The target was 8-oxo-dGTP diphosphatase from Pseudomonadota, an enzyme that breaks down an oxidized nucleotide before it can be built into DNA. The site was a patch of loops, strands and helices with both nonpolar and charged side chains.

The target sequence, possibly one domain of the protein: MRFRKEIQALPRPDHLIREPAMKVIAVVAGVIEDDRGQVLIARRHADSHAGGFWEFPGGKLEPGESAEQALRRELQEELGIEIHGVEPVASFSHRYPDRVIRLQAFRVLDYSGEVRACEGQPLQWVAVDALNTVGLLPADAPVVDALSRSADRISRSR

The starting design, a 63-residue minibinder with three helices: QLLSPRQQIEVVQNLPPEEGEKKMREFVDKMAKVNGLEGESEEKREKMFKDLMEMIPPKEEVQ

At the outset, the binder's helices gathered around target Phe53 and Pro138. Each step edited the best design so far, called the parent. All structures and outcomes here were computed, not measured.

## Step 1: Met48 and Leu52

The first variant had isoleucine in place of Met48 and arginine in place of Leu52, both in the binder's third helix. The old side chains rested on target Phe53, and the methionine also met target Gly52.

It underperformed the parent in silico, with no reliable pose. Bringing a charge up to a nonpolar patch may have been costly, though the shorter, branched isoleucine could also have contributed.

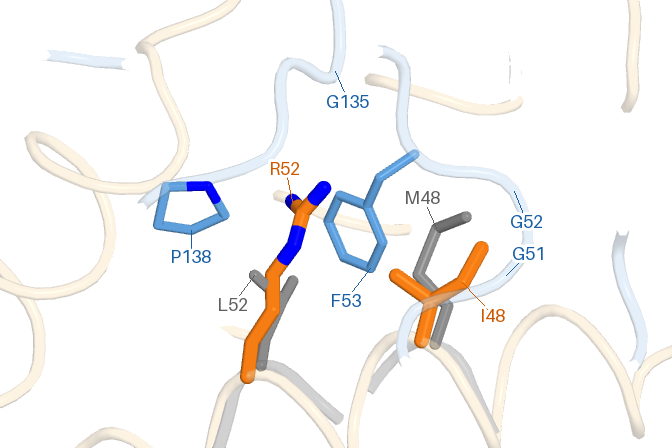
Binder Ile48 and Arg52 (orange) and the old side chains (gray) on the parent's pose, with target residues including Phe53 and Pro138 (blue). Here and below, any dashes link polar atoms that lie close in one sampled model; a bond that most other predictions lack is treated as absent in the text.

## Step 2: Arg6 and Leu52

Arginine in place of Leu52 returned, now with lysine in place of Arg6 in the first helix. The leucine touched target Phe53, while Arg6 lay against target Pro138 and Ala141 and formed a salt bridge with target Asp145.

This pair also underperformed in silico and could not be placed with confidence. Suspicion fell on the shared Arg52, although it was never tested alone.

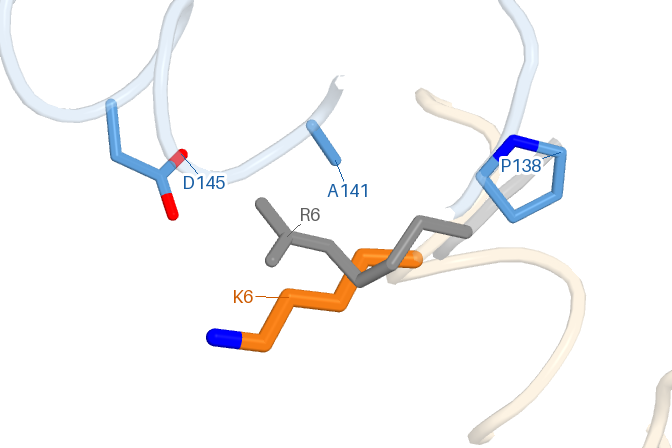
Lysine in place of binder Arg6 on the parent's pose, with target Pro138, Ala141 and Asp145.

## Step 3: Asp51 and Met55

The third helix received tyrosine in place of both Asp51 and Met55. The aspartate had hydrogen-bonded to the backbone of target Ala50, and the methionine had leaned on target Pro138.

In silico, the variant roughly matched the parent, which was retained. Tyr51 touched target His49, Ala50, Phe53 and Leu137, while Tyr55 met target His94 and Pro138 and hydrogen-bonded to target Tyr96. Lost backbone hydrogen bonds, from binder Asp51 and Lys47, may have offset these gains.

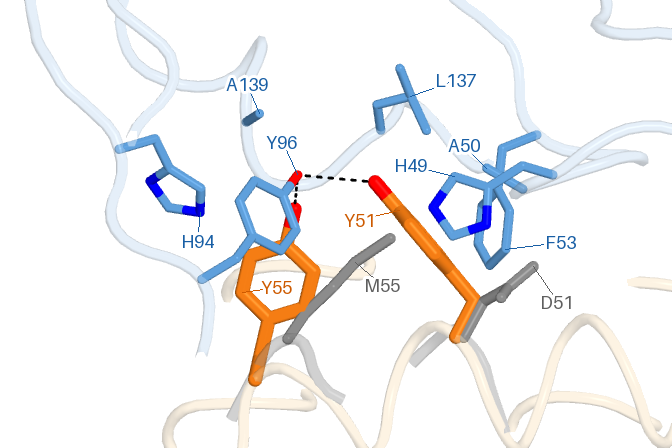
Tyrosines in place of binder Asp51 and Met55 on the variant's pose, with target His49, Phe53, His94 and Tyr96.

## Step 4: Asn35 and Asp51

Next came tyrosine in place of Asn35 and isoleucine in place of Asp51. From the second helix, the asparagine grazed target Trp54, Val134 and Gly135; the aspartate held the backbone of target Ala50.

The result underperformed in silico and lacked a dependable pose. Isoleucine's side chain cannot hydrogen-bond, and tyrosine may have been too bulky, so either could have been responsible.

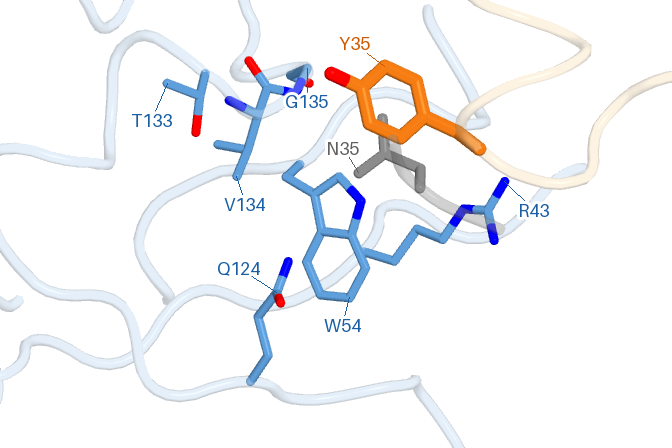
Tyrosine in place of binder Asn35, with target Arg43, Trp54, Val134 and Gly135.

## Step 5: Leu3 and Asn35

This step put glutamate in place of Leu3, a loop residue that brushed target Asn132, and histidine in place of Asn35, near target Trp54.

Again the variant underperformed in silico. With no trustworthy pose, the cause stayed unclear, though a ring may have fitted poorly at binder position 35.

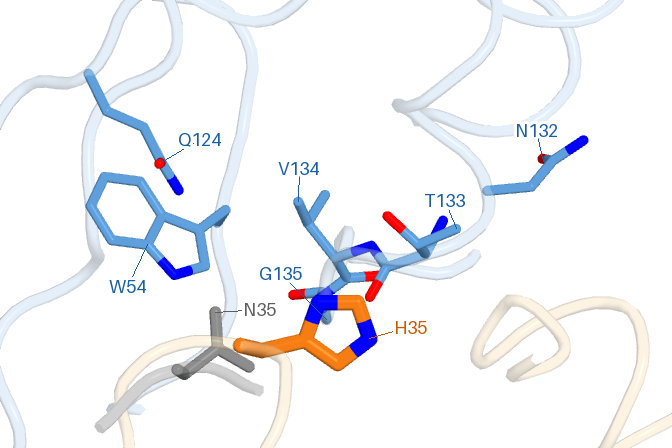
Histidine in place of binder Asn35 on the parent's pose, with target Trp54, Val134 and Gly135.

## Step 6: Arg6 and Val28

The edits were glutamine in place of Arg6, the salt-bridge partner of target Asp145, and isoleucine in place of Val28, a second-helix residue with no consistent target contact.

This design outperformed the parent in silico by a wide margin and replaced it. Gln6 gave up the salt bridge but stayed against target Pro138 and Ala141. Ile28 just reached target Phe53, and binder Leu52 gained contact with target Pro138. The helices may have settled better over the nonpolar patch, but neither edit could be credited alone.

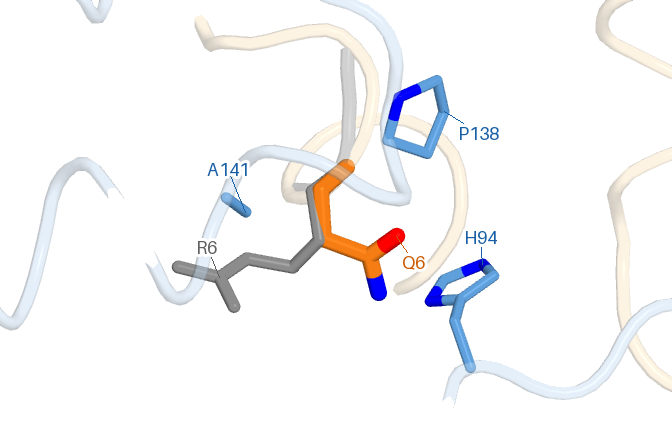
Glutamine in place of binder Arg6 on the variant's pose, with target His94, Pro138 and Ala141.

## Step 7: Leu2 and Asp51

The new parent received serine in place of Leu2, a loop residue lying on target Thr133, and tyrosine in place of Asp51, the partner of target Ala50.

The combination underperformed in silico. Ser2 made no lasting contact, while Tyr51 spread across the site and hydrogen-bonded to target Tyr96. As in step 3, the backbone bonds to target Ser48 and Ala50 disappeared. Those losses, plus the missing leucine, plausibly outweighed the extra packing.

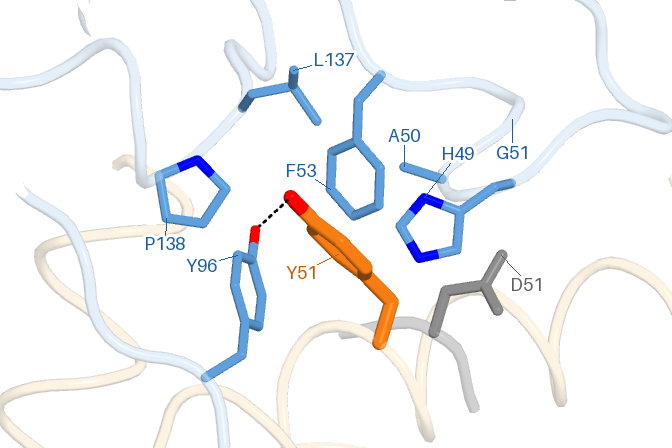
Tyrosine in place of binder Asp51, with target His49, Ala50, Phe53 and Tyr96.

## Step 8: Leu2 and Leu37

Two loop side chains were shortened, with glycine in place of Leu2 and alanine in place of Leu37. They had rested on target Thr133 and Arg43, respectively.

In silico, this underperformed the parent. Both contacts vanished and the binder shifted, suggesting that at least one leucine helped steady the edge of the interface.

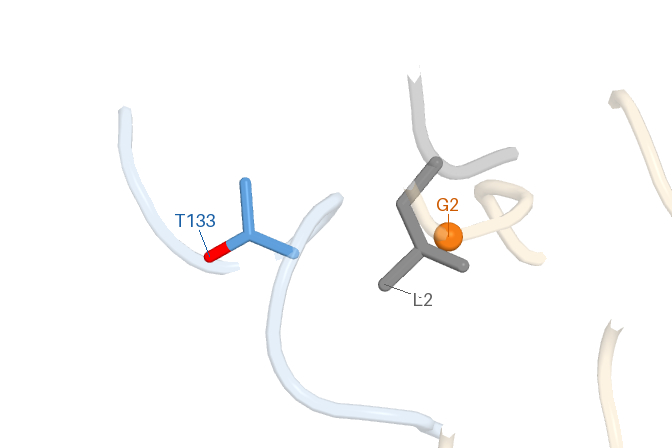
Glycine in place of binder Leu2, with target Thr133.

## Step 9: Leu37 and Glu40

One binder loop took proline in place of Leu37 and lysine in place of Glu40. Both old residues met target Arg43, the leucine through packing and the glutamate through a salt bridge.

The variant underperformed severely in silico, and no convincing pose emerged. Lysine probably turned attraction into repulsion, and proline may have distorted the loop.

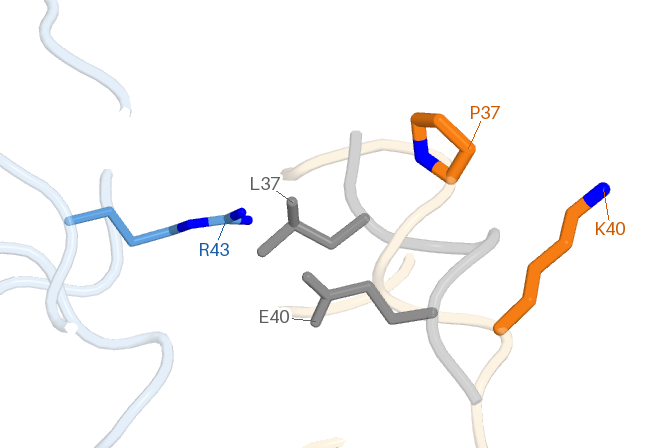
Proline and lysine in place of binder Leu37 and Glu40, with target Arg43.

## Step 10: Gln7 and Phe27

Here the first helix had glutamate in place of Gln7, and the second had histidine in place of Phe27. Neither old residue touched the target consistently.

The pair outperformed the parent in silico and was carried forward. Glu7 stayed off the target, and His27 only skimmed target Gly135. The pose shifted, however: binder Leu2 reached target Val134, binder Pro5 moved from target Phe53 to Ala141, and binder Gln8 hydrogen-bonded to the backbone of target Leu136. The benefit may have been indirect, though a similar shift had not been enough in step 8.

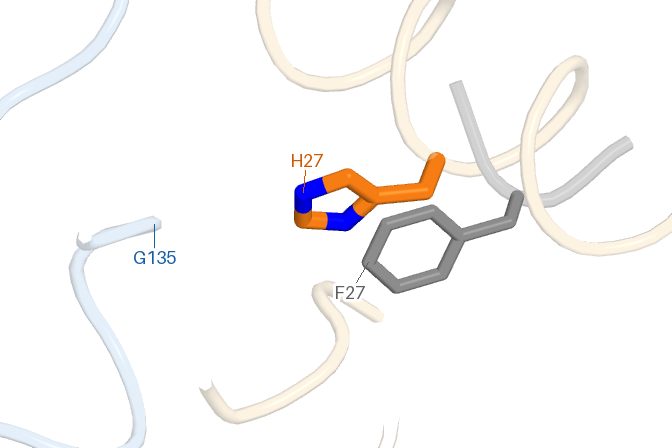
Histidine in place of binder Phe27, with target Gly135.

## Step 11: Leu2 and Pro5

This variant carried tyrosine in place of Leu2, which touched target Thr133 and Val134, and methionine in place of Pro5, a first-helix residue nestled against target Leu136, Pro138 and Ala141.

It underperformed heavily in silico. Tyr2 hydrogen-bonded to the backbone of target Thr133 but left Val134, and Met5 extended to target Val144. Binder Gln8 lost its backbone bond, so the larger side chains may have disturbed the seating of the first helix.

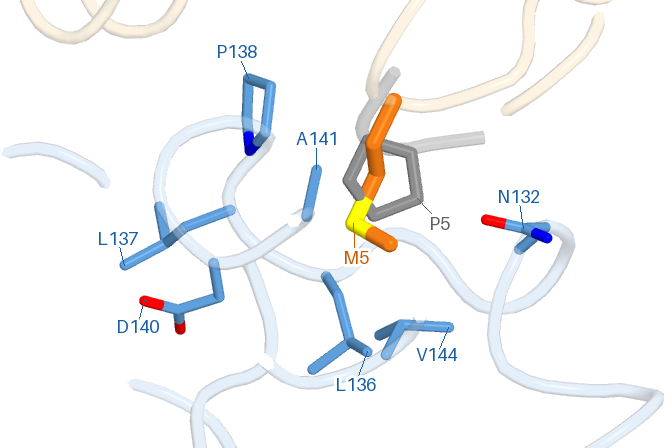
Methionine in place of binder Pro5, with target Leu136, Pro138, Ala141 and Val144.

## Step 12: Ala32 and Lys44

The second helix took leucine in place of Ala32, which had no regular target contact. The third took glutamine in place of Lys44, which formed a salt bridge with target Asp47.

Outperforming in silico, this design became the parent. Gln44 hydrogen-bonded to the backbone of target Ala46, and binder Met48 picked up target Gly52. The shorter glutamine may have suited this target loop better, or Leu32, still off the target, may have firmed up the binder's fold.

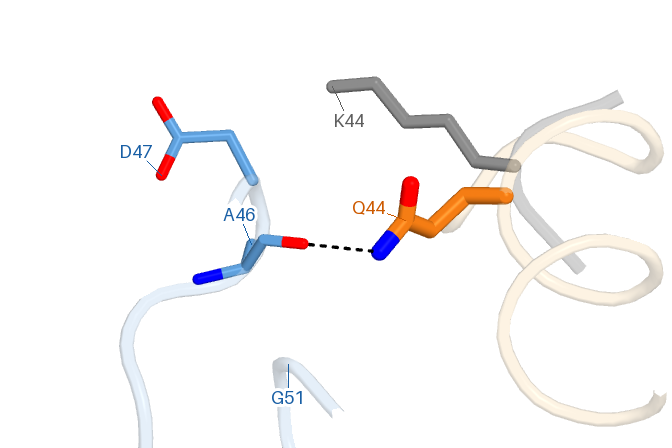
Glutamine in place of binder Lys44, with target Ala46, Asp47 and Gly51.

## Step 13: Pro5 and Met55

The edits were isoleucine in place of Pro5 and leucine in place of Met55. Both old residues touched target Pro138, and the methionine also covered target Leu137 and Ala139 and made a backbone hydrogen bond with target Tyr96.

The variant underperformed in silico. In a shifted pose, Ile5 moved toward target Phe53, Leu55 kept only target Pro138, and binder Gln8 lost its hold. Proline's compact ring and methionine's reach may each have mattered.

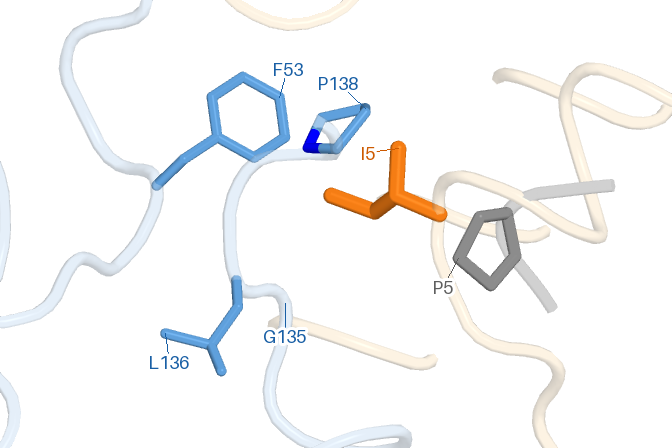
Isoleucine in place of binder Pro5 on the variant's pose, with target Phe53, Gly135 and Pro138.

## Step 14: Leu3 and Glu54

Phenylalanine in place of Leu3 came with histidine in place of Glu54, in the third helix. The leucine lightly touched target Asn132 and Gly135, and the glutamate grazed target His49 and Tyr96.

The two designs were about level in silico, so the parent stayed. Both new side chains made only glancing contacts, as might be expected of peripheral positions.

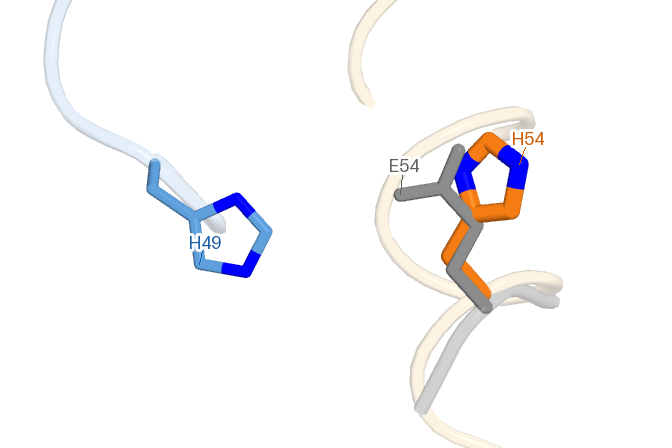
Histidine in place of binder Glu54, with target His49.

## Step 15: Gln6 and Ile28

This step put lysine in place of Gln6, which brushed target Ala141, and leucine in place of Ile28, which by now sat against target Phe53.

It underperformed in silico. Lys6 only grazed target Ala141 and Asp145, and Leu28 still met target Phe53, so the contacts offered no clear explanation.

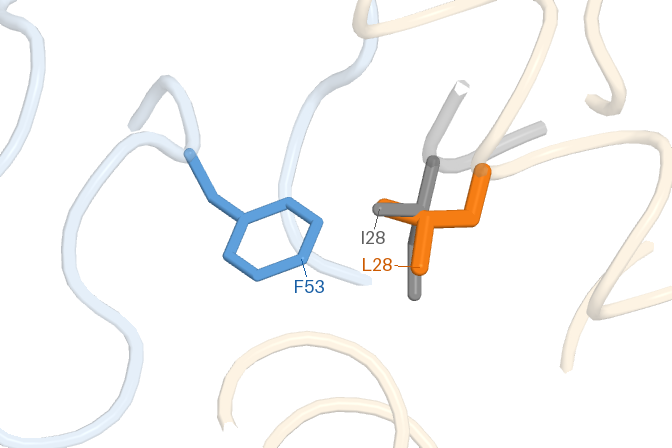
Leucine in place of binder Ile28, with target Phe53.

## Step 16: Asn35 and Met48

The binder received aspartate in place of Asn35 and tryptophan in place of Met48. In this parent, the asparagine hydrogen-bonded to target Arg43 and Trp54, and the methionine lay over target Gly52 and Phe53.

In silico, the variant underperformed by a large margin. Asp35 formed a salt bridge with target Arg43 but lost target Trp54. Trp48 bonded to the backbone of target Gly51, while binder Gln44 let go of target Ala46. The bulky ring may have crowded this loop, and the charge pair may have been a poor substitute for asparagine's bonds.

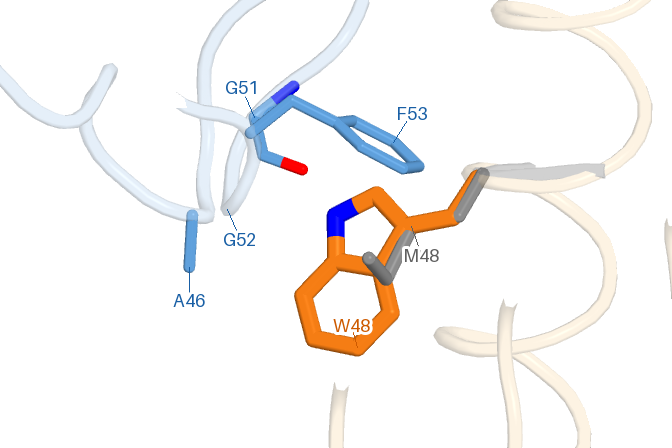
Tryptophan in place of binder Met48, with target Ala46, Gly51, Gly52 and Phe53.

## Step 17: Asn35 and Leu37

Arginine in place of Asn35 was paired with glutamate in place of Leu37. The asparagine bridged target Arg43 and Trp54, while the leucine only just reached target Arg43.

This design underperformed the parent in silico. Glu37 formed a salt bridge with target Arg43, but Arg35 brought a like charge close to that same residue. Repulsion and the lost bond to target Trp54 probably outweighed the gains, which included a backbone bond to target Gly52.

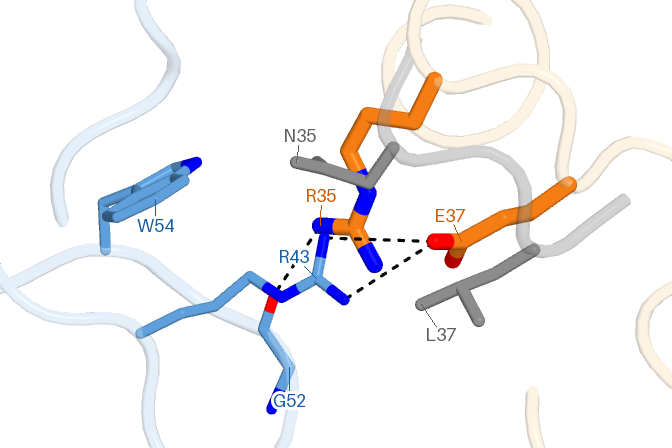
Arginine and glutamate in place of binder Asn35 and Leu37, with target Arg43, Gly52 and Trp54.

## What this target wants

The best design came from step 12 and far outperformed the start in silico. It carried Gln6 and Ile28 from step 6, Glu7 and His27 from step 10, and Leu32 and Gln44 from step 12.

Its sequence: QLLSPQEQIEVVQNLPPEEGEKKMREHIDKMLKVNGLEGESEEQREKMFKDLMEMIPPKEEVQ

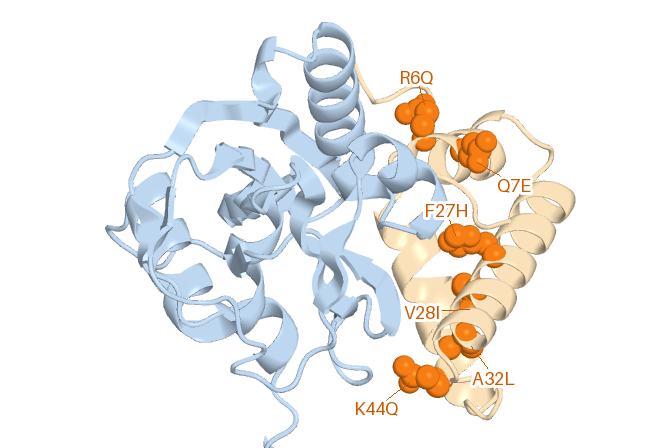
The final complex, with the target pale blue, the binder pale orange and side chains that differ from the start as orange spheres.

The predictions favored a nonpolar center. Binder Ile28, Met31, Met48 and Leu52 surrounded target Phe53, while binder Pro5, Ile9, Leu52, Met55 and Ile56 covered target Pro138. At the edge, binder Leu2 lay on target Thr133 and Val134.

Around that center, they favored polar side chains that hydrogen-bond to the target's backbone: binder Gln8, Gln44, Lys47 and Asp51 reached target Leu136, Ala46, Ser48 and Ala50, respectively. Small, neutral Asn35 on the binder suited target Arg43 and Trp54, and glutamine was the favored residue at binder position 6.

Because edits always came in pairs, the cautions are inferences. The predictions argued against arginine at binder position 52, lysine at 6 or 40, tryptophan at 48, bulk or charge at 35, and replacing Leu2, Pro5 or Leu37. Extra salt bridges and broader aromatic contacts did not reliably help; the favored designs combined mostly aliphatic packing with well-placed hydrogen bonds.